Reading a nanobody interface, one candidate at a time

The starting design is a nanobody modelled against a Vibrio chemotaxis protein, possibly a single domain of it.

Target: MKIEGLILDKSDITAEVKKRFVTEQMFMVGKVNLITTNPTQTITFHVSEELWSDGRGAESLLSLVGQRTTFDLEFKQFNYCDKEGHHLEITGFHLFKLPSVSPMKS

Starting nanobody: QVQLVESGGGLVQPGRSLRLSCAASGYSLANENIAWYRQAPGKQRELVASINWKDDTNYADSVKGRFTISRDNGKNTVYLQMNSLKPEDTAVYYCNVVLNNYWGQGTQVTVSS

The two are predicted to dock like this:
């Protein structure tokens, strides 16, 4: 699903720490607040560990702050542990792929 | 020019303490997500501790209760206080500004008898 919107501010991009089910190793995922257009509303989407990629995904999303962008989102469920080891089920919008991030690069 | 400089590493005996510092220049660490990672020889880099813009902290289970991350905005510096050090804490420790993907060069910590 393609949704046009705006990441208003850097504070709308949040890193969240999760744990793996088996190893209990910590890893980071993302959460983004997006202001949509037509109609204007706020939605939240989640960014997987793979797309977050130890902050590289965050850097890509940060470069889009203040820029109206089309995000490719899918509605699905992810399962992992919180930092206390409790099982979590996150259902909602998840980023399918990172948007293009080089409009001002050669 | 943004630079992150880690310091405070060294060789110490088990049970001792070290305090790592990550000083930033050309960029403010105030209200930033900051993480400490470590990488031992032959191992993948692992997240050790993080502090977010609201000062919420996270710690790997292997360091929880022994390590403390903190921020001093007046000095534009993030710290990792490492108490009760163990040989398995031996690694290069890296400071990272998460959202901007800025990394320091790393500081070696060696815990050996």
């Amino acid at each position: 699903m393609k949704i046009e919107g705006l990441i208003l501010d850097k504070s709308d991009i949040t890193a969240e720490v999760k744990k793996r089910f088996v190893t209990e190793q910590m890893f980071m995922v993302g959460k983004v607040n997006l202001i949509t257009t037509n109609p204007t509303q706020t939605i939240t989407f989640h960014v997987s560990e793979e797309l977050w990629s130890d902050g590289r995904g965050a850097e890509s999303l940060l470069s889009l702050v203040g820029q109206r962008t089309t995000f490719d989102l899918e509605f699905k469920q992810f399962n992992y542990c919180d930092k206390e080891g409790h099982h979590l089920e996150i259902t909602g919008f998840h980023l399918f792929k990172l948007p293009s991030v080089s409009p001002m690069k050669s | 020019q943004v630079q992150l400089v880690e310091s405070g590493g060294g060789l110490v005996q088990p049970g001792r303490s070290l305090r790592l510092s990550c000083a930033a220049s050309g960029y403010s660490l105030a209200n930033e997500n900051i993480a400490w990672y470590r990488q031992a020889p032959g191992k993948q880099r692992e997240l050790v501790a993080s502090i977010n813009w609201k000062d919420d902290t996270n710690y790997a289970d292997s360091v929880k209760g022994r390590f403390t991350i903190s921020r001093d905005n007046g000095k534009n510096t993030v710290y990792l206080q490492m108490n009760s050090l163990k040989p398995e804490d031996t690694a290069v420790y890296y400071c990272n500004v998460v959202l901007n993907n800025y990394w320091g060069q790393g500081t070696q910590v060696t815990v050996s008898s």

The nanobody's framework Leu47 rests on the target's strand residues Val17, Met26 and Met28, while its CDR3 reaches toward the helix bearing target Trp52. Salt bridges join binder Glu32 to target Lys10 and binder Asp61 to target Lys19. Numbering is sequential along each chain, not by an antibody scheme, and mutations are always in the binder. Every structure and outcome here is computed, with nothing measured in the lab.

1. Q: The first candidate has phenylalanine in place of Asn33 (CDR1), isoleucine in place of Asn58 (CDR2) and asparagine in place of Leu99 (CDR3). Asn33 grazes target Ile13 and Ala15, and Asn58 leans on target Val17. Leu99 nestles against target Ile13 and Trp52, its backbone hydrogen-bonded to that of target Glu59. Verdict? A: Predicted to be very detrimental, with no reliable pose. A polar amide may suit Leu99's greasy site poorly, though any of the mutations could be responsible.

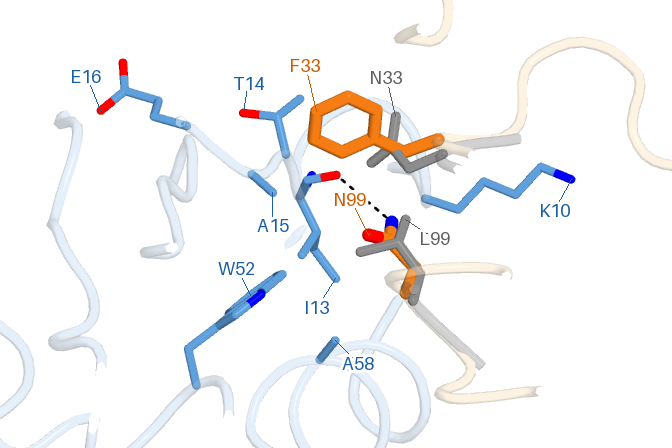
Asparagine at 99 and phenylalanine at 33 near target Ile13, Ala15 and Trp52, with old side chains gray, new ones orange and target residues blue. The close-ups each come from a single predicted structure, whose polar contacts are dashed; the text counts only contacts that most of the models share.

2. Q: CDR3's Asn100 brushes target Glu59 and Leu62. What is the binding outcome of arginine in its place? A: A large predicted reduction. Arginine lies against target Leu62, but neighboring binder Leu99 loses its contact with target Ile13 and its backbone hydrogen bond. The longer side chain seems to displace the loop.

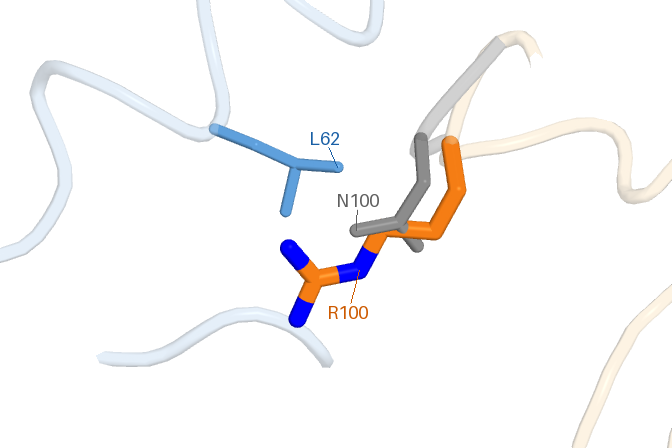
Arginine at 100 with target Leu62.

3. Q: CDR1's Tyr27 skims target Lys10, while Asn58 and Leu99 keep their starting contacts. Do valine in place of Tyr27, arginine in place of Asn58 and aspartate in place of Leu99 weaken binding? A: Yes, severely in the prediction, which finds no dependable pose. Burying a charge against target Ile13 and Trp52 is one plausible cost.

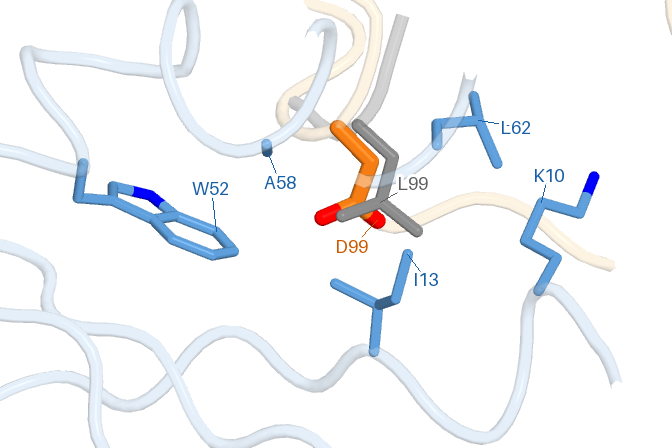
Aspartate at 99, laid onto the earlier pose, near target Ile13 and Trp52.

4. Q: Asn58 contacts target Val17, CDR3's Val98 sits on target Met28, and Asn100 just reaches target Leu62 and Glu59. If built with glutamate in place of Asn58, isoleucine in place of Val98 and aspartate in place of Asn100, would this candidate beat the running best? A: Probably not; it is predicted to fall far short, without a settled pose. New acids beside nonpolar residues could hurt, as could the bulk at 98.

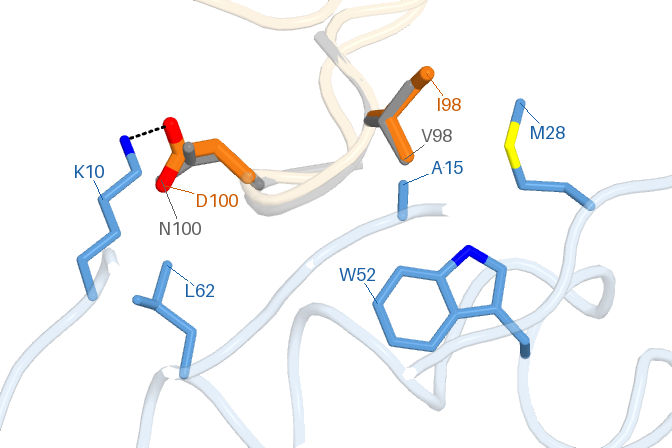
Isoleucine at 98 and aspartate at 100 near target Met28 and Leu62.

5. Q: Next come glutamate in place of Tyr27, tyrosine in place of Ser50 (CDR2) and leucine in place of Asn58. The old residues lightly touch target Lys10, graze target Val17 and Met28, and rest on target Val17, respectively. Is binding going to be worse? A: Yes, much worse as modelled. Glu27 finds no lasting partner, Tyr50 presses on target Val17 and Met28, and Leu58 meets target Val17 and Lys83. The added packing does not explain the decline.

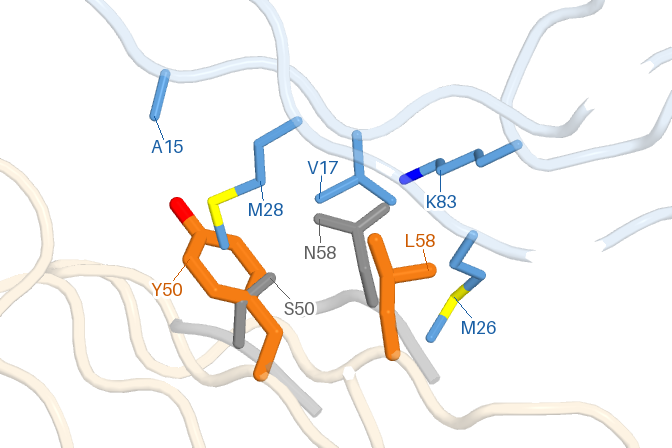
Leucine at 58 and tyrosine at 50 with target Val17, Met28 and Lys83.

6. Q: Glu32 pairs with target Lys10, Asn33 skirts target Ile13 and Ala15, and Leu99 lies against target Ile13 and Trp52. Verdict on isoleucine in place of Glu32, aspartate in place of Asn33 and serine in place of Leu99? A: Strongly detrimental by prediction, leaving no credible pose. The mutations remove both a salt bridge's acid and a hydrophobic side chain, and either might matter.

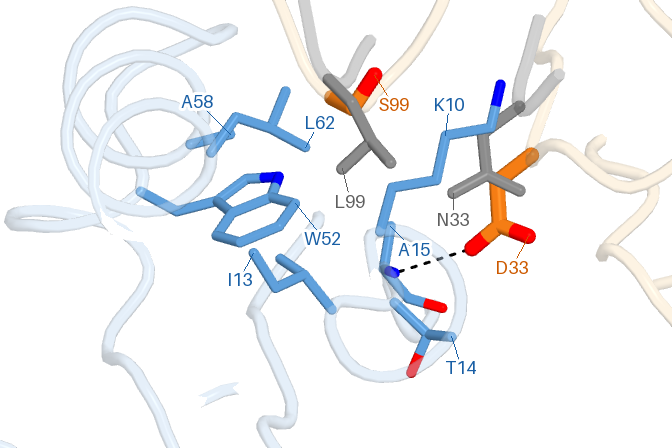
Serine at 99 and aspartate at 33 near target Ile13, Ala15 and Trp52.

7. Q: Tyr27 grazes target Lys10, Leu99 contacts target Ile13 and Trp52, and CDR3's Asn101 rests on target Glu59. What comes of phenylalanine in place of Tyr27, isoleucine in place of Leu99 and arginine in place of Asn101? A: A steep predicted reduction, with the pose unresolved. The first two mutations are chemically mild and arginine might have paired with the target's glutamate, so the cause is unclear.

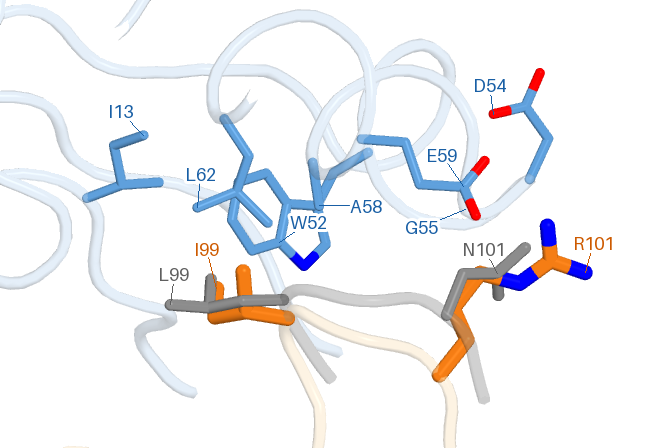
Isoleucine at 99 and arginine at 101 near target Ile13, Trp52 and Glu59.

8. Q: Does glycine in place of Leu99, the residue set against target Ile13 and Trp52, weaken binding on its own? A: Yes, greatly in the model, and no trustworthy pose remains. Glycine removes the side chain and loosens the backbone, so this lone mutation suggests that position 99 anchors CDR3.

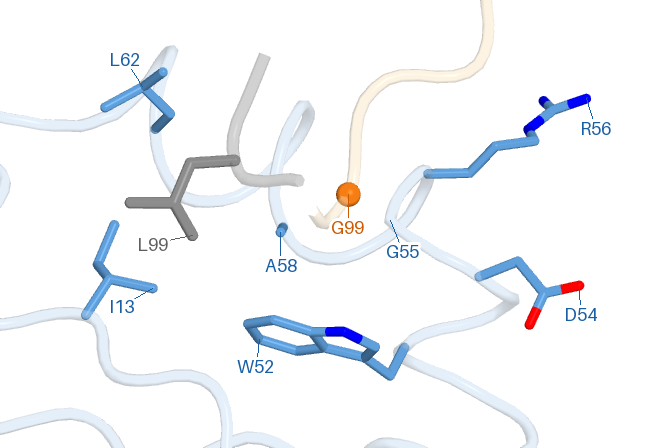
Glycine at 99, laid onto the earlier pose, near target Ile13 and Trp52.

9. Q: Asn33 brushes target Ile13 and Ala15, CDR1's Ala35 target Met28, and CDR2's Tyr59 target Met26. Would leucine in place of both Asn33 and Ala35, with tryptophan in place of Tyr59, beat the running best? A: Probably not; it is predicted to trail badly and has no convincing pose. Light contact need not mean spare room, and these larger side chains may crowd the interface.

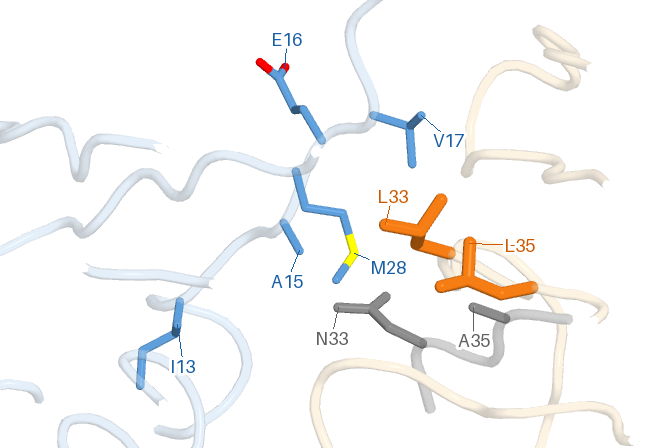
Leucines at 33 and 35 near target Ile13, Ala15 and Met28.

10. Q: Tyr27 and Tyr59 skim target Lys10 and Met26, respectively, and Asn101 leans on target Glu59. Will histidine in place of Tyr27, phenylalanine in place of Tyr59 and leucine in place of Asn101 bind worse? A: Yes, far worse by prediction, with no firm placement. Leucine offers the target's acid no polar partner, although its share of the loss is unknown.

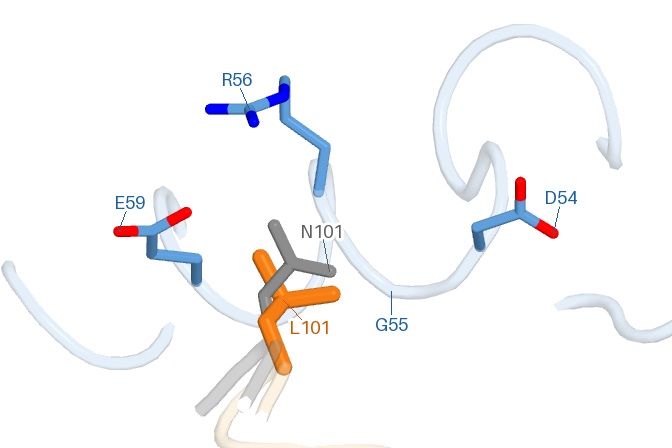
Leucine at 101 near target Gly55 and Glu59.

11. Q: CDR2's Trp53 has no consistent contact with the target. Verdict on arginine in its place? A: Beneficial, the model predicts. Arginine hydrogen-bonds to the backbone of target Ile13. Its long, flexible side chain and hydrogen-bond donors probably let it reach a backbone oxygen that tryptophan leaves unused. This candidate becomes the running best.

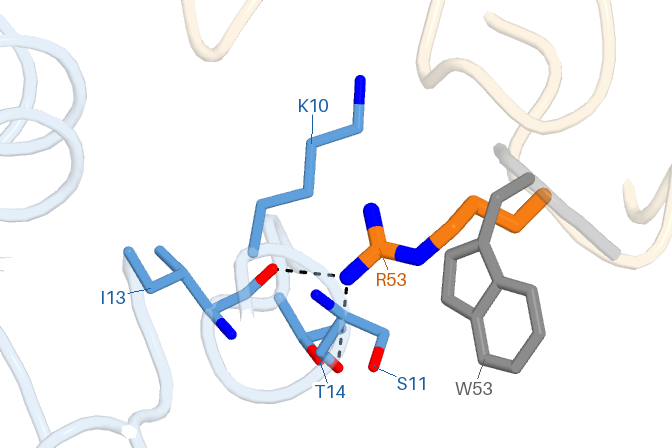
Arginine at 53 with target Lys10, Ser11, Ile13 and Thr14.

12. Q: Asn33 now grazes target Ala15, Ser50 grazes target Val17 and Met28, and Leu99 keeps its packing and backbone bond. What is the outcome of glutamine in place of Asn33, aspartate in place of Ser50 and isoleucine in place of Leu99? A: A predicted improvement, and all three are carried forward. Gln33 brushes target Ala15 and Met28, and Asp50 settles on that methionine. Ile99 gives up the backbone bond but spreads across target Lys10, Ile13, Thr14, Trp52 and Leu62, while binder Asn100 gains a hydrogen bond to target Lys10. Broader packing may help, though no mutation is isolated. Isoleucine also appears in candidate 7, so its company evidently matters.

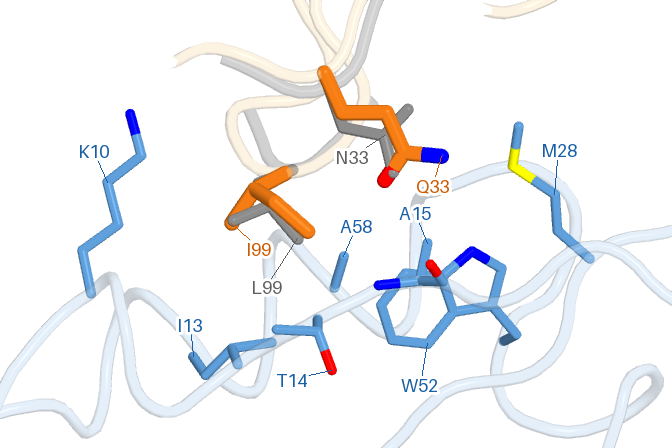
Isoleucine at 99 and glutamine at 33 with target Ile13, Ala15, Met28 and Trp52.

13. Q: Glu32 holds target Lys10, Val98 covers target Met28, and Ile99 fills the site around target Trp52. Do proline in place of Glu32, alanine in place of Val98 and serine in place of Ile99 weaken binding? A: Yes, drastically as computed, and the pose becomes uncertain. Removing the acid while shrinking both hydrophobic residues probably leaves too little grip.

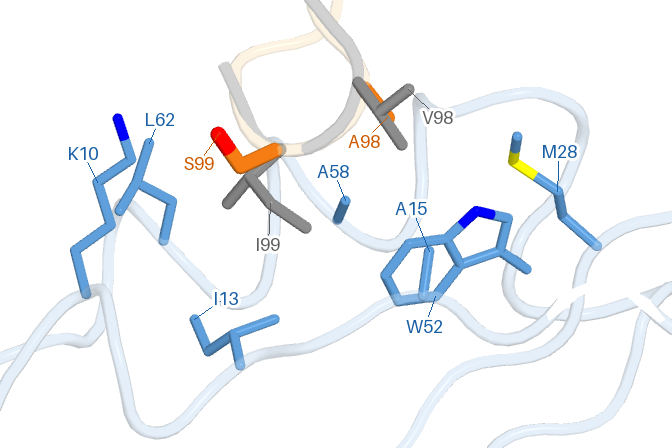
Serine at 99 and alanine at 98, laid onto the earlier pose, near target Ile13, Met28 and Trp52.

14. Q: Tyr59 only just reaches target Met26. Would a candidate with glutamate in its place beat the running best? A: Probably not; they are predicted to be about even. The glutamate touches just as lightly, suggesting that the ring contributes little. Binder Asn58 gains a hydrogen bond to target Lys83, and binder Lys64 no longer sits near the like-charged target Lys19, without evident benefit. The running best stands.

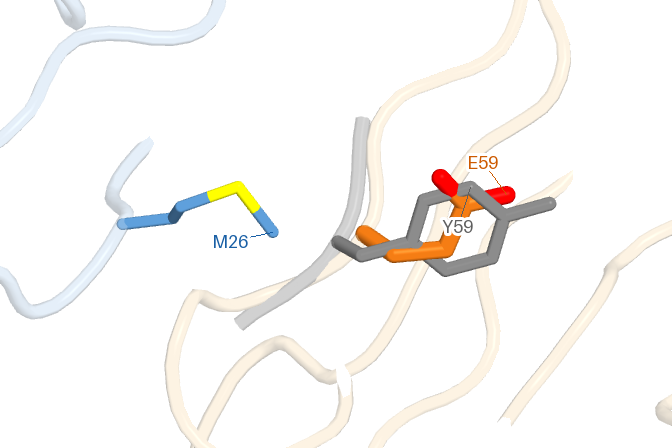
Glutamate at 59 with target Met26.

15. Q: Asn58 rests on target Val17. Is glutamate in its place, with no other mutation, going to bind worse? A: Yes, far worse in the prediction, with no reliable pose. A longer, charged side chain may sit badly on the valine, despite target Lys83 nearby. This mutation could also account for the loss in candidate 4.

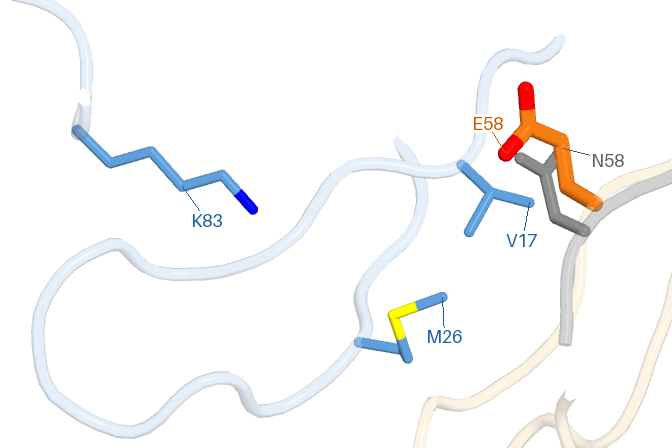
Glutamate at 58 near target Val17, Met26 and Lys83.

16. Q: Glu32 pairs with target Lys10, Arg53 bonds to target Ile13's backbone, and Ile99 spans the site by target Trp52. Verdict on aspartate in place of Glu32, lysine in place of Arg53 and phenylalanine in place of Ile99? A: Predicted to be highly detrimental. Asp32 loses the salt bridge, and Lys53 merely brushes target Lys10 and Ser11. Phe99 keeps target Ile13, Thr14 and Trp52 but trades Lys10 and Leu62 for Ala58. Binder Tyr27 and Asn100 lose hydrogen bonds to target Lys10, and binder Asn101 leaves target Gly55. Preserving charge or greasiness seems insufficient when reach and shape change.

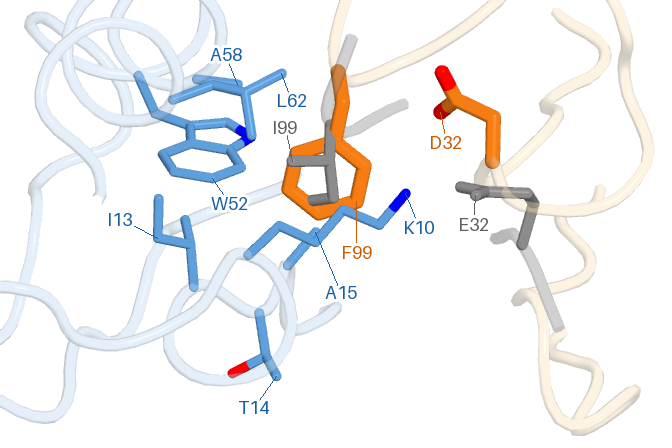
Phenylalanine at 99 and aspartate at 32 with target Lys10, Ile13 and Trp52.

17. Q: Tyr27 now hydrogen-bonds to target Lys10, Asp50 lies on target Met28, and Tyr59 skims target Met26. What follows from aspartate in place of Tyr27, serine in place of Asp50 and glutamate in place of Tyr59? A: A predicted improvement, making this the running best. Asp27 has no stable contact, and Ser50 and Glu59 touch only lightly. Elsewhere, binder Gln33 closes on target Ala15, while binder Arg53 meets target Ser11 and hydrogen-bonds to target Thr14. Taking a charge off the methionine may let the surfaces settle, but the credit cannot be divided.

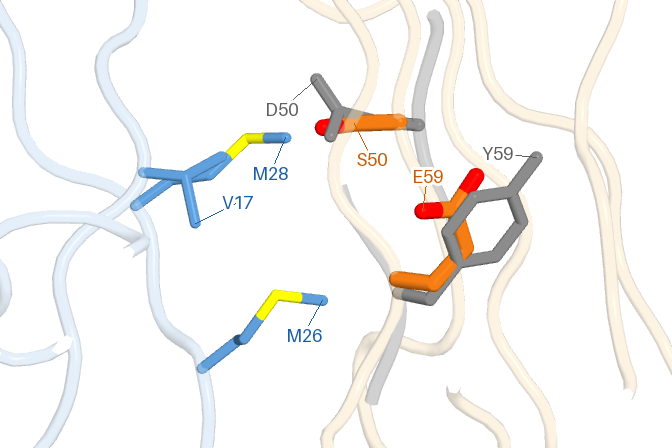
Serine at 50 and glutamate at 59 with target Val17, Met26 and Met28.

18. Q: Asn101 now lies against target Gly55 and Glu59 and hydrogen-bonds to the latter. Does leucine in its place weaken binding? A: Yes, it is predicted to. Leucine retains only the packing on target Glu59, and binder Ile99 slips off target Leu62. The amide's hydrogen bond probably helps position the loop, so Asn101 stays.

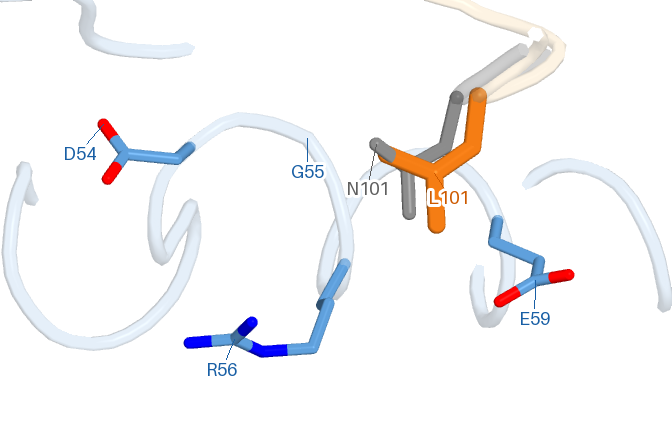
Leucine at 101 with target Gly55 and Glu59.

19. Q: Gln33 sits on target Thr14 and Ala15, hydrogen-bonding to the alanine's backbone. Would asparagine in its place beat the running best? A: Probably not; it is predicted to fall short. Asparagine only grazes target Ala15, and binder Arg53 loses its links to target Ser11, Thr14 and the Lys10 backbone. A new salt bridge from binder Arg45 to target Asp54 and contact between binder Val98 and target Trp52 do not compensate. Glutamine's extra carbon apparently supplies the needed reach.

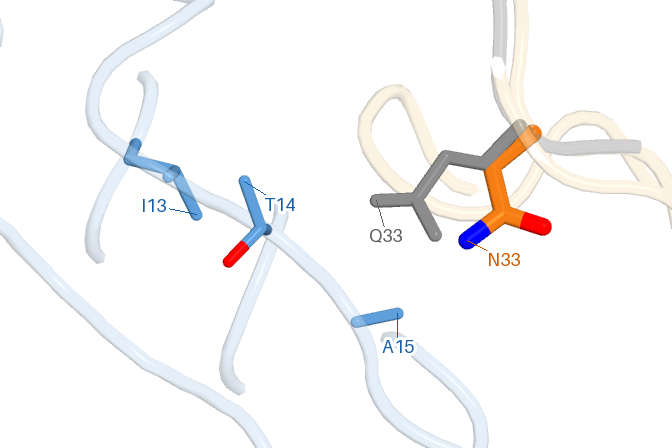
Asparagine at 33 with target Ile13, Thr14 and Ala15.

The best design overall is candidate 17, with a confidently modelled interface and predicted binding far better than the start's. It differs from the start by Asp27, Gln33, Arg53, Glu59 and Ile99.

Final nanobody: QVQLVESGGGLVQPGRSLRLSCAASGDSLANEQIAWYRQAPGKQRELVASINRKDDTNEADSVKGRFTISRDNGKNTVYLQMNSLKPEDTAVYYCNVVINNYWGQGTQVTVSS

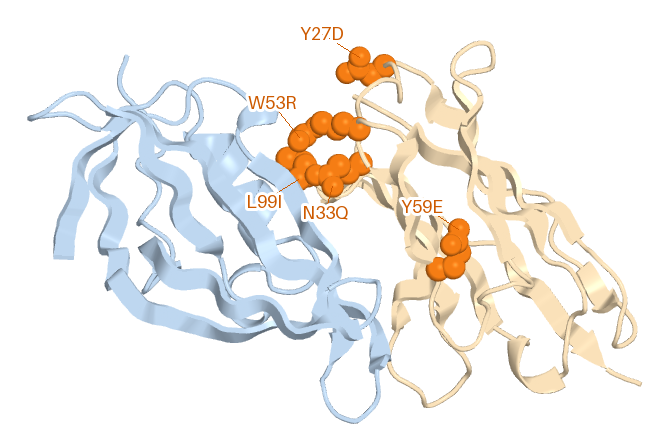
The whole final complex, with the target pale blue, the binder pale orange and side chains that differ from the start as orange spheres.

The predictions favor a branched aliphatic residue at binder position 99, against target Ile13, Trp52 and Leu62, with binder Leu47 and Val98 covering the target's methionine patch. Along the target stretch from Lys10 to Ala15, they favor long polar side chains: Glu32 for the salt bridge, and Gln33 and Arg53 for backbone hydrogen bonds. Asparagines suit binder positions 58, 100 and 101, facing target Val17, Lys10 and Glu59, respectively. Binder Asp61 keeps its salt bridge to target Lys19, though it is never varied, and positions 27 and 59 can do without their rings.

The predictions argue against glycine at 99, glutamate at 58, arginine at 100, leucine at 101 and shortening Gln33. Polar residues at 99 and added bulk over the methionines also fare poorly, though only alongside other mutations.